The target is a bacterial TNase-like domain-containing protein.

Target sequence: MYEYKAKVMRWIDGDTLLVEVDLGFYVKKEEKVRLARINAPELTADVPYQLRLAKSARAKAKKFCPEGSLVALQTQKERRDRYARYLAEVIHEGKNLSDYLLEIGAAKPWK

Starting minibinder sequence: HNEPLSKEFLKVLDLFIEHALNYMEDKYNIKLSKKERKKRRKKLRKLVIKQYEMEKKKGGSQESFIKMLKEIMQ

Predicted complex (target, then binder):
């Protein structure tokens, strides 16, 4: 397991965010992160409804963990999904964001 | 009464479709080619219009659907 310090730059929806990872030696890198163990809506037959749900989840995540927040990213060695997003647990003030969003009903479980 | 789609409806529809495509590109780290984007735009347009027709059968109006799309884009 690897852990990195990062800053939240932008929430895209309830399971996807852009972060700035601190690599040490004054080196920073932007990465797109997908929260582990939760699922976002797909834009299918109900496109307006699904996009509304995605934005609602984003708003709830952003209220708890605003842009600019310092977080810990916990990932296993180079774990990216097929869209090159880092699959990670994100810890904000001792709270796992995936667990938080599940607790408040803003996300659904996914393996 | 078979009401044609207003100029405002068509304008807002196009803006909403581009908004949805931009969201998908952002979320999935993809950059659609011009050809692929055009193909997805046509598909999304059909899906959103189908949703409007369903809402119209339930008593919805073009104005209420336009308002909904604008709110989602905010």
């Amino acid at each position: 397991m690897y852990e990195y310090k990062a800053k939240v730059m932008r929430w895209i929806d309830g399971d996807t965010l852009l972060v700035e990872v601190d690599l040490g030696f004054y080196v920073k890198k932007e990465e797109k992160v997908r929260l582990a163990r939760i699922n976002a809506p797909e834009l299918t037959a109900d496109v307006p409804y699904q996009l509304r749900l995605a934005k609602s989840a984003r708003a709830k995540a952003k209220k708890f963990c605003p842009e600019g927040s310092l977080v810990a990213l916990q990932t296993q060695k180079e774990r990216r999904d097929r869209y090159a997003r880092y699959l990670a647990e994100v810890i904000h003030e001792g709270k796992n964001l995936s667990d938080y969003l599940l607790e408040i009903g803003a996300a659904k479980p996914w393996k | 009464h078979n009401e044609p789609l207003s100029k405002e409806f068509l304008k807002v529809l196009d803006l909403f479709i581009e908004h949805a495509l931009n969201y998908m590109e952002d979320k999935y780290n993809i950059k659609l080619s011009k050809k692929e984007r055009k193909k997805r735009r046509k598909k999304l347009r059909k899906l959103v219009i189908k949703q409007y027709e369903m809402e119209k059968k339930k008593g919805g109006s073009q104005e209420s659907f336009i308002k909904m799309l604008k709110e989602i884009m905010q």

All structures and effects are computed rather than measured, with each effect drawn from a comparison of predicted interfaces.

The first candidate, M73W+Q74W, ranks worse than the starting design. At the end of the binder's helix 3, M73 only grazes target K55, whereas W73 rests against target L43. W74 gives up the backbone hydrogen bond from Q74 to target K55, although binder E71 forms one instead. These exchanges do not clearly explain the decline.

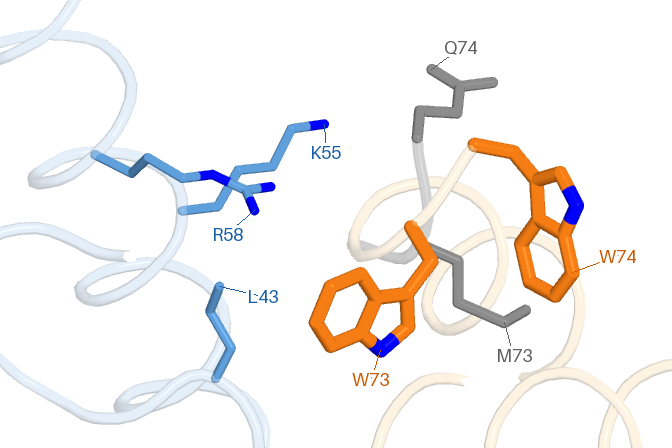
M73W+Q74W near target L43, K55 and R58, with old side chains in gray, new ones in orange and target residues in blue. The close-ups each come from a single predicted structure, whose polar contacts are dashed; the text counts only contacts that most of the models share.

With I72L in helix 3, predicted binding is weaker than at the start. Like isoleucine, leucine lies against target P48, L51 and R52 and keeps a backbone hydrogen bond to target K55. Its different branching may fit less well, but the contacts reveal no cause.

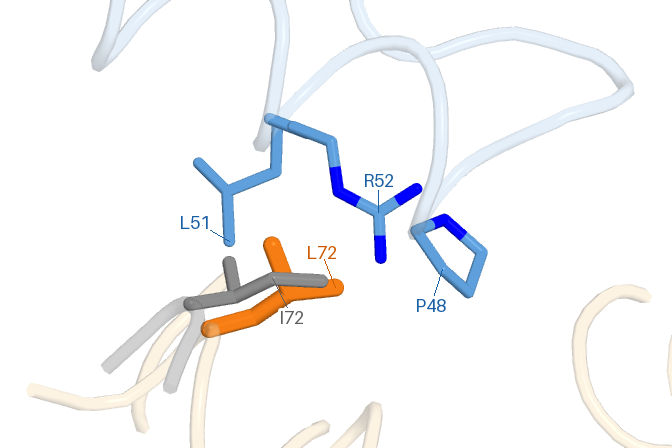
I72L beside target P48, L51 and R52.

K58Q+M68F ranks better and becomes the best design so far. In helix 2, K58 has no stable partner, while Q58 hydrogen-bonds to target Y49. In helix 3, M68 touches target P48, whereas F68 lies across L51, R52 and K55 of a target helix. An aromatic ring can cover both leucine and the hydrocarbon stems of arginine and lysine, though either substitution could account for the gain.

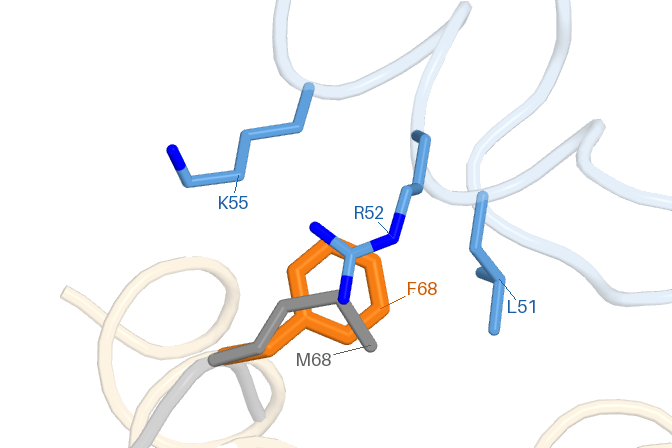
M68F with target L51, R52 and K55, the old binder superimposed on the new pose.

The predicted effect of N29Y+F68T is strongly negative. In a binder loop, N29 hydrogen-bonds to target K32 and the backbone of target Y83, while tyrosine merely leans on that lysine. The small T68 only brushes target R52, giving up the surface covered by phenylalanine. Both losses may contribute.

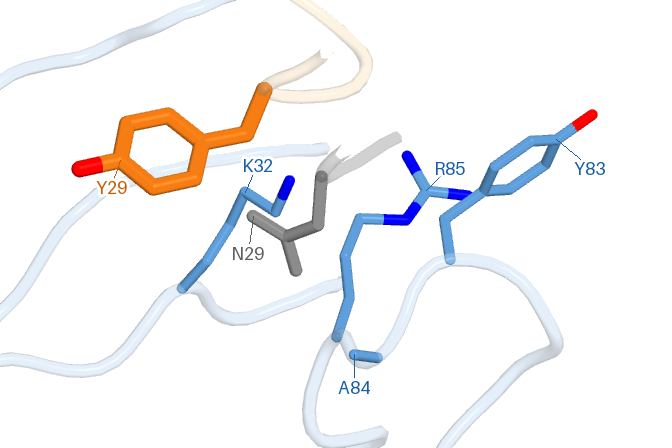
N29Y among target K32, Y83, A84 and R85.

A20L+M24E is predicted to bind better, and both substitutions are carried forward. In helix 1, A20 scarcely reaches target L43, but the larger leucine meets both L43 and T44 in a target loop. E24 preserves methionine's contact with target T44 and adds a hydrogen bond to it. Elsewhere, binder K50 gains a salt bridge to target D46. Together, the substitutions appear to give this loop a closer fit and a polar partner.

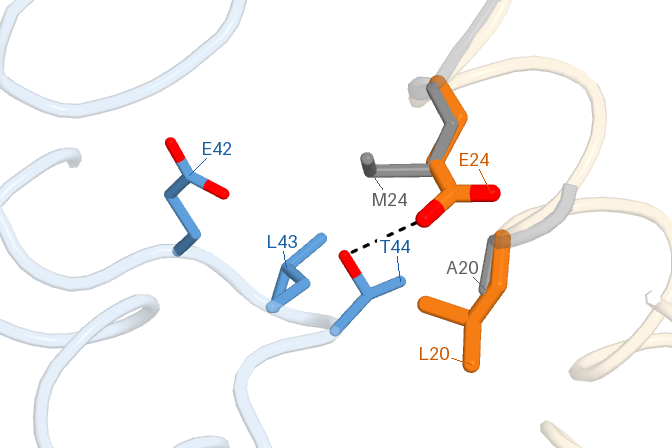
A20L+M24E facing target E42, L43 and T44.

E24D+F68P ranks far worse than the best design so far. Aspartate, shorter than glutamate by a methylene group, no longer holds target T44. Proline loses the ring's contacts with target L51, R52 and K55 and, lacking a backbone NH, may also distort helix 3. The two effects cannot be separated here.

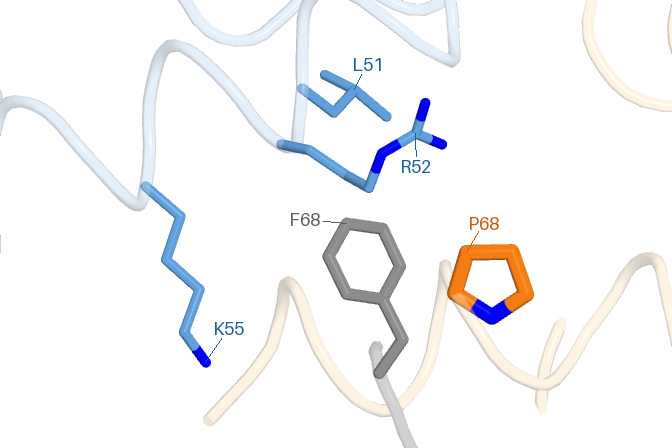
F68P opposite target L51, R52 and K55.

For Q51S the predicted effect is positive, and the substitution is kept. In helix 2, binder Q51 hydrogen-bonds to the backbone of target V47 and Y49. Serine bonds to target Q50 instead and still touches target L51, while binder Q58 gains a hydrogen bond and close contact with target Y49. The shorter polar side chain may let helix 2 settle more comfortably against the target.

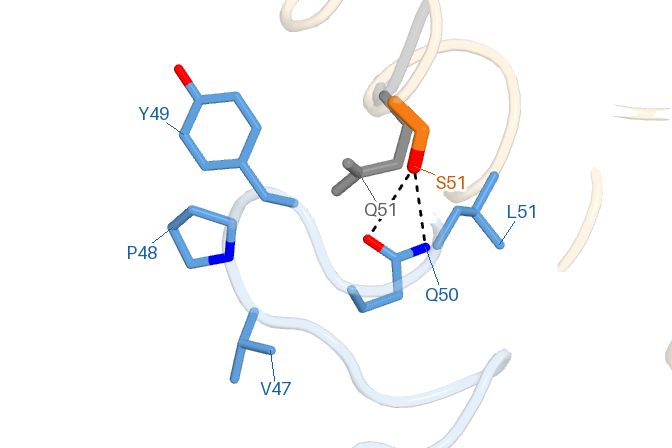
Q51S alongside target V47, P48, Y49, Q50 and L51.

Predicted binding is much weaker with F16Y. In helix 1, phenylalanine sits against target L51, but tyrosine only skims target L43 and L51. The hydrogen bonds from binder E24 to target T44 and from binder S51 to target Q50 also disappear. The added hydroxyl is probably hard to accommodate between leucines, which offer it no polar side chain.

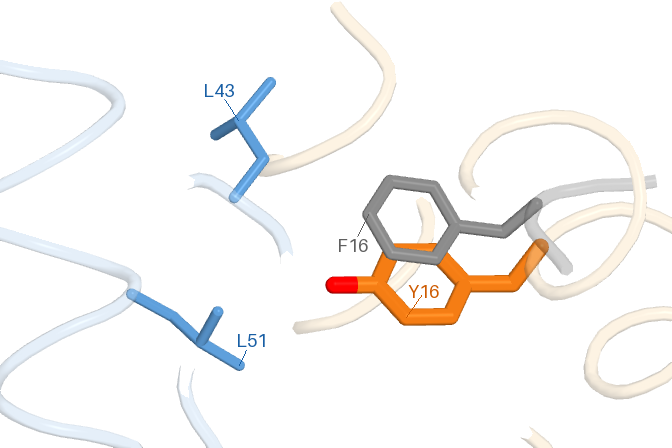
F16Y near target L43 and L51.

Y23E+D26W is predicted to bind far worse. In helix 1, Y23 nestles among target I12, D13, L43 and T44, hydrogen-bonding to D13 and the L43 backbone. Glutamate trades all of this for a salt bridge to target R10. W26 touches target I12, L18 and K32 but forfeits aspartate's salt bridges to target R10 and K32. The new contacts seem a poor exchange for the old.

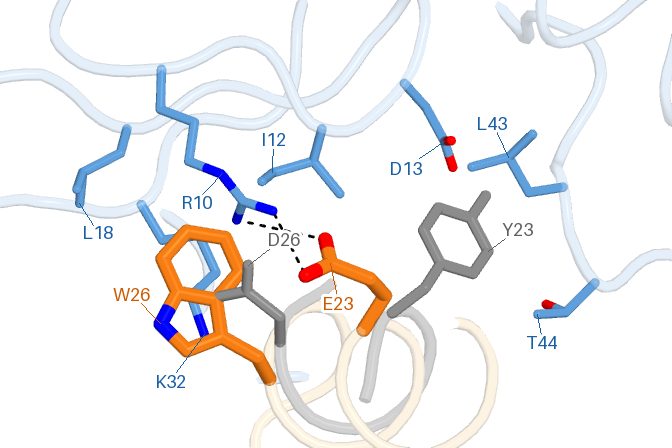
Y23E+D26W with target R10, I12, D13, L18, K32, L43 and T44.

Y23F alone ranks far worse. The ring still meets target I12, D13 and L43, but it cannot hydrogen-bond to D13 or the L43 backbone. Binder K27 also loses its hydrogen bond to target T16. Because only a hydroxyl is removed, this candidate suggests that tyrosine's polar links are central to holding helix 1 in place.

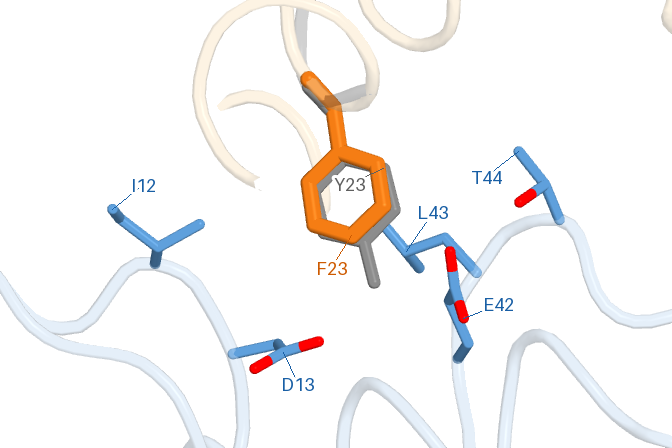
Y23F among target I12, D13, E42, L43 and T44.

Y23F+E55N has a strongly negative predicted effect. The tyrosine's hydrogen bonds are again missing, and neutral N55 in helix 2 loses the salt bridge from E55 to target R52. The binder shifts, taking its L20 away from target L43 and T44. Since Y23F is already very costly alone, the contribution of E55N remains unclear.

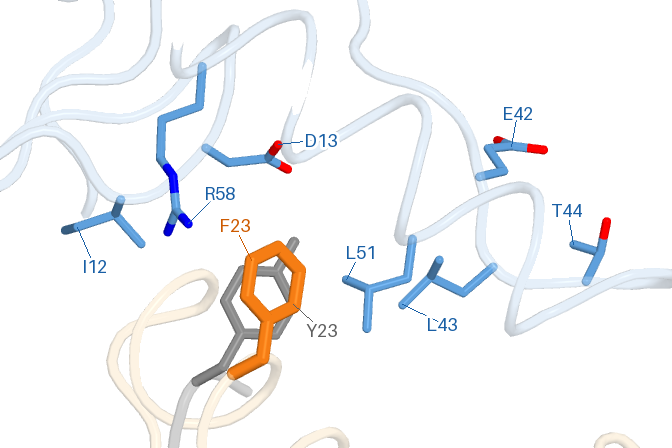
Y23F with target I12, D13, E42, L43, T44, L51 and R58.

K27T+F68H ranks far worse. In the best design so far, K27 of helix 1 forms salt bridges with target D13 and D15 and a hydrogen bond with target T16. Threonine lacks that reach and charge, and histidine is more polar than the phenylalanine facing target L51. The candidate cannot be placed reliably on the target, so its contacts are unknown and these explanations are tentative.

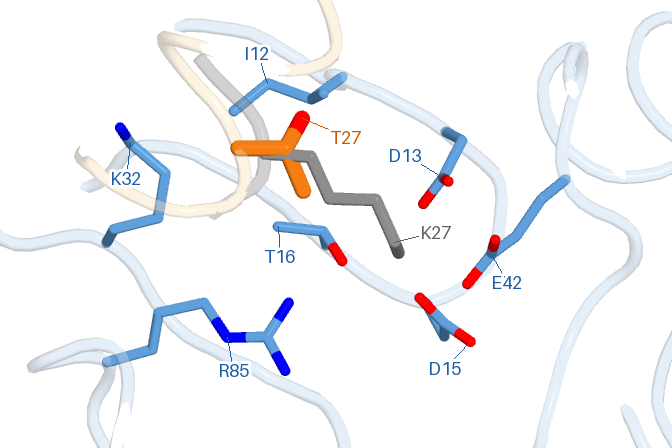
K27T, superimposed on the earlier design's pose, with target I12, D13, D15, T16, K32, E42 and R85.

Y28W+M54V leaves predicted binding essentially unchanged and is not adopted. In helix 1, tryptophan lies against target Y83 and R85 as tyrosine does, and touches target E42 in place of hydrogen-bonding to it. In helix 2, V54 keeps methionine's contact with target Y49 but not with target P48. Both positions appear to allow some variation in side chain size.

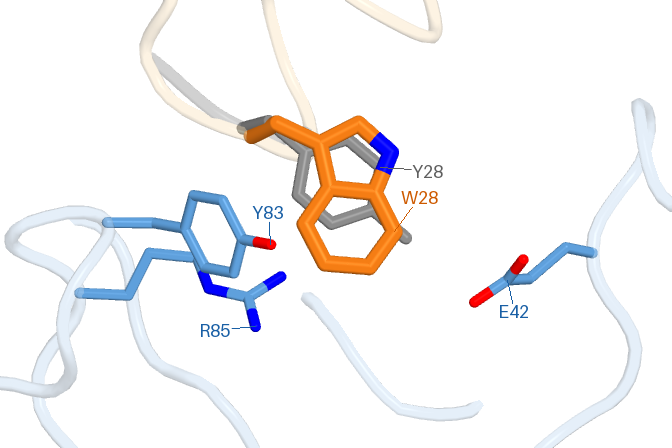
Y28W beside target E42, Y83 and R85.

With E24M, predicted binding is far weaker. The restored methionine finds no lasting partner, so the hydrogen bond to target T44 is gone, and binder Y23, L44 and L47 lose touch with that threonine too. This reversion isolates part of the earlier A20L+M24E pair. With L20 present, glutamate matters in its own right, probably by securing the target loop against the surrounding binder residues.

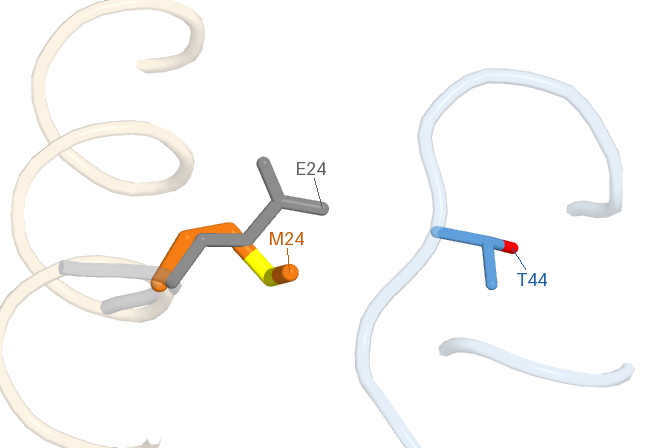
E24M next to target T44.

Y23T+Y28W is predicted to bind much worse. Threonine hardly reaches target I12 and L43 and makes none of the hydrogen bonds of Y23, while W28 stays against target Y83 and R85. As Y28W is tolerated alongside M54V, Y23T is the likelier cause. A hydroxyl apparently helps only on a side chain long enough to deliver it.

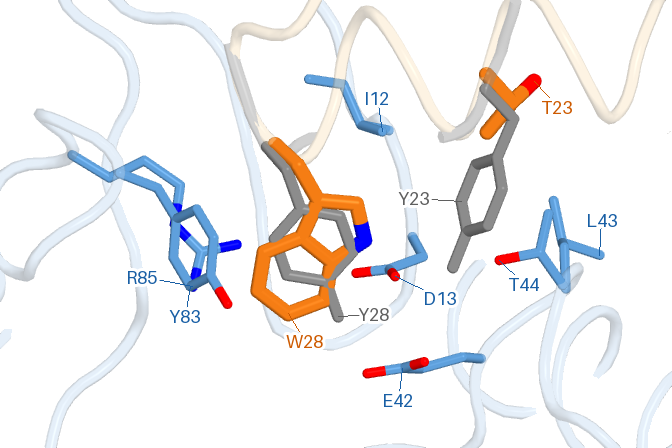
Y23T+Y28W with target I12, D13, E42, L43, T44, Y83 and R85.

For K27V+L69Q, the predicted effect is large and negative. Valine touches target I12 and T16 and retains the backbone hydrogen bond to target R85, but the salt bridges to target D13 and D15 vanish and the binder moves. In helix 3, Q69 loses leucine's marginal contact with target L51. The missing charge is a plausible cause, though glutamine could also disturb the binder's own packing.

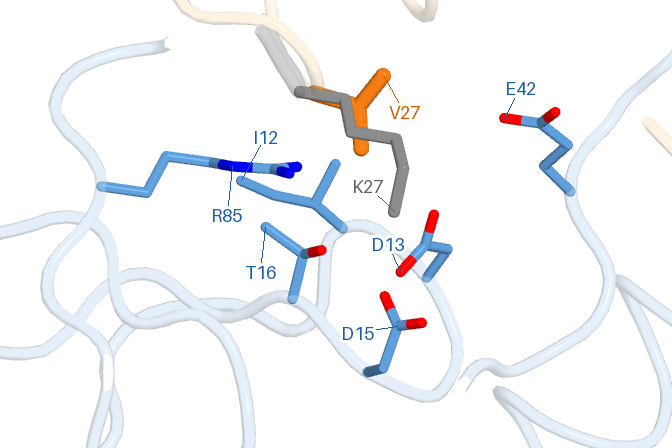
K27V near target I12, D13, D15, T16, E42 and R85.

K27R+L47A ranks far worse. Arginine keeps the salt bridges to target D13 and D15 and adds another to target E42, remaining, like lysine, near the positive target residues R34 and R85. In helix 2, L47 spans target T44, D46 and Q50, whereas alanine meets only target V47. Binder K50 and S51 also lose their links to target D46 and Q50, respectively. These losses point toward L47A, without clearing arginine.

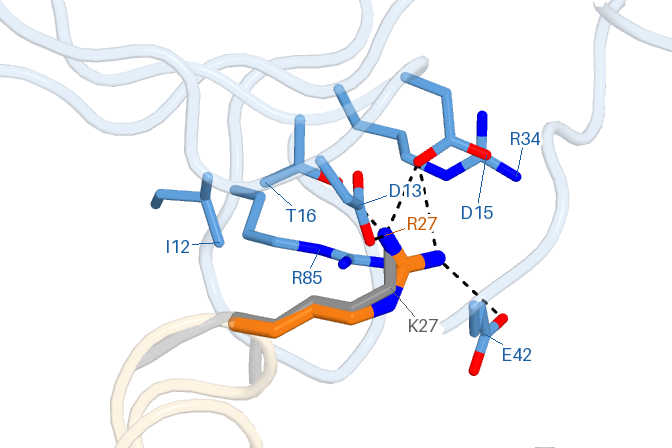
K27R among target I12, D13, D15, T16, R34, E42 and R85.

Predicted binding is much weaker for Y23M+I72E. Of the tyrosine's partners, methionine retains only target L43, with no hydrogen bond. E72 touches target L43 and K55 as isoleucine does and adds a salt bridge to target R58. In line with the other substitutions at binder position 23, the loss of tyrosine probably dominates.

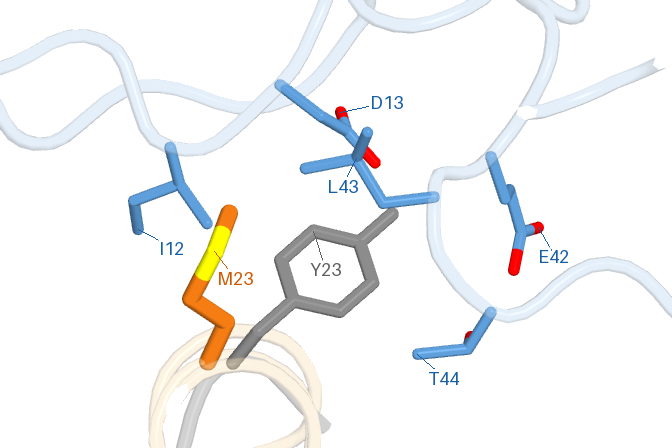
Y23M facing target I12, D13, E42, L43 and T44.

M54I+F68L ranks about the same as the best design so far and is not kept. I54 preserves the contacts with target P48 and Y49. L68 reaches only target R52, but binder F65 now meets target L51, which may compensate for the missing ring. In this pairing, another sizeable hydrophobic residue can evidently stand in for phenylalanine.

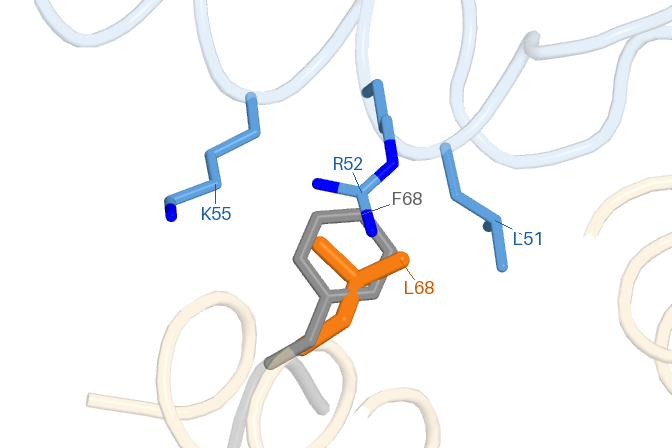
F68L beside target L51, R52 and K55.

The best design overall carries A20L+M24E+Q51S+K58Q+M68F. It ranks far better than the starting design, and its interface is predicted with confidence.

Final sequence: HNEPLSKEFLKVLDLFIEHLLNYEEDKYNIKLSKKERKKRRKKLRKLVIKSYEMEKKQGGSQESFIKFLKEIMQ

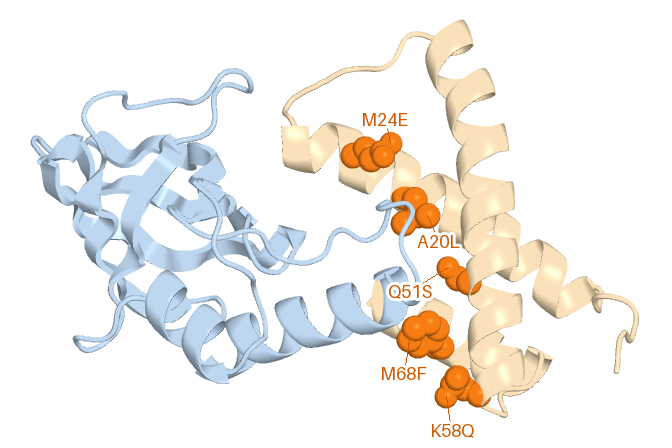
The final complex, with the target in pale blue, the binder in pale orange and side chains that differ from the start as orange spheres.

The predictions favor a binder whose helix 1 places polar groups precisely. Single substitutions give the clearest support to Y23, linking target D13 and the L43 backbone, to E24, bonding to target T44, and to nonpolar F16 against target L51. Paired substitutions suggest keeping L20 against target L43 and T44, acidic D26 near target R10 and K32, and basic K27 near target D13 and D15. They also favor an aromatic residue at binder position 28 and hydrogen-bonding N29 beside it.

In helix 2, the predictions favor small, polar S51 beside target Q50 and, less certainly, bulky L47 against the target loop and Q58 at target Y49. In helix 3, they favor a large hydrophobic residue at position 68 facing the target helix, and isoleucine over leucine at 72, at least in the starting design. They argue against replacing Y23, adding a hydroxyl to F16 or giving up the hydrogen bond of E24, and probably against short, uncharged residues at binder position 27 and polar residues or proline at 68.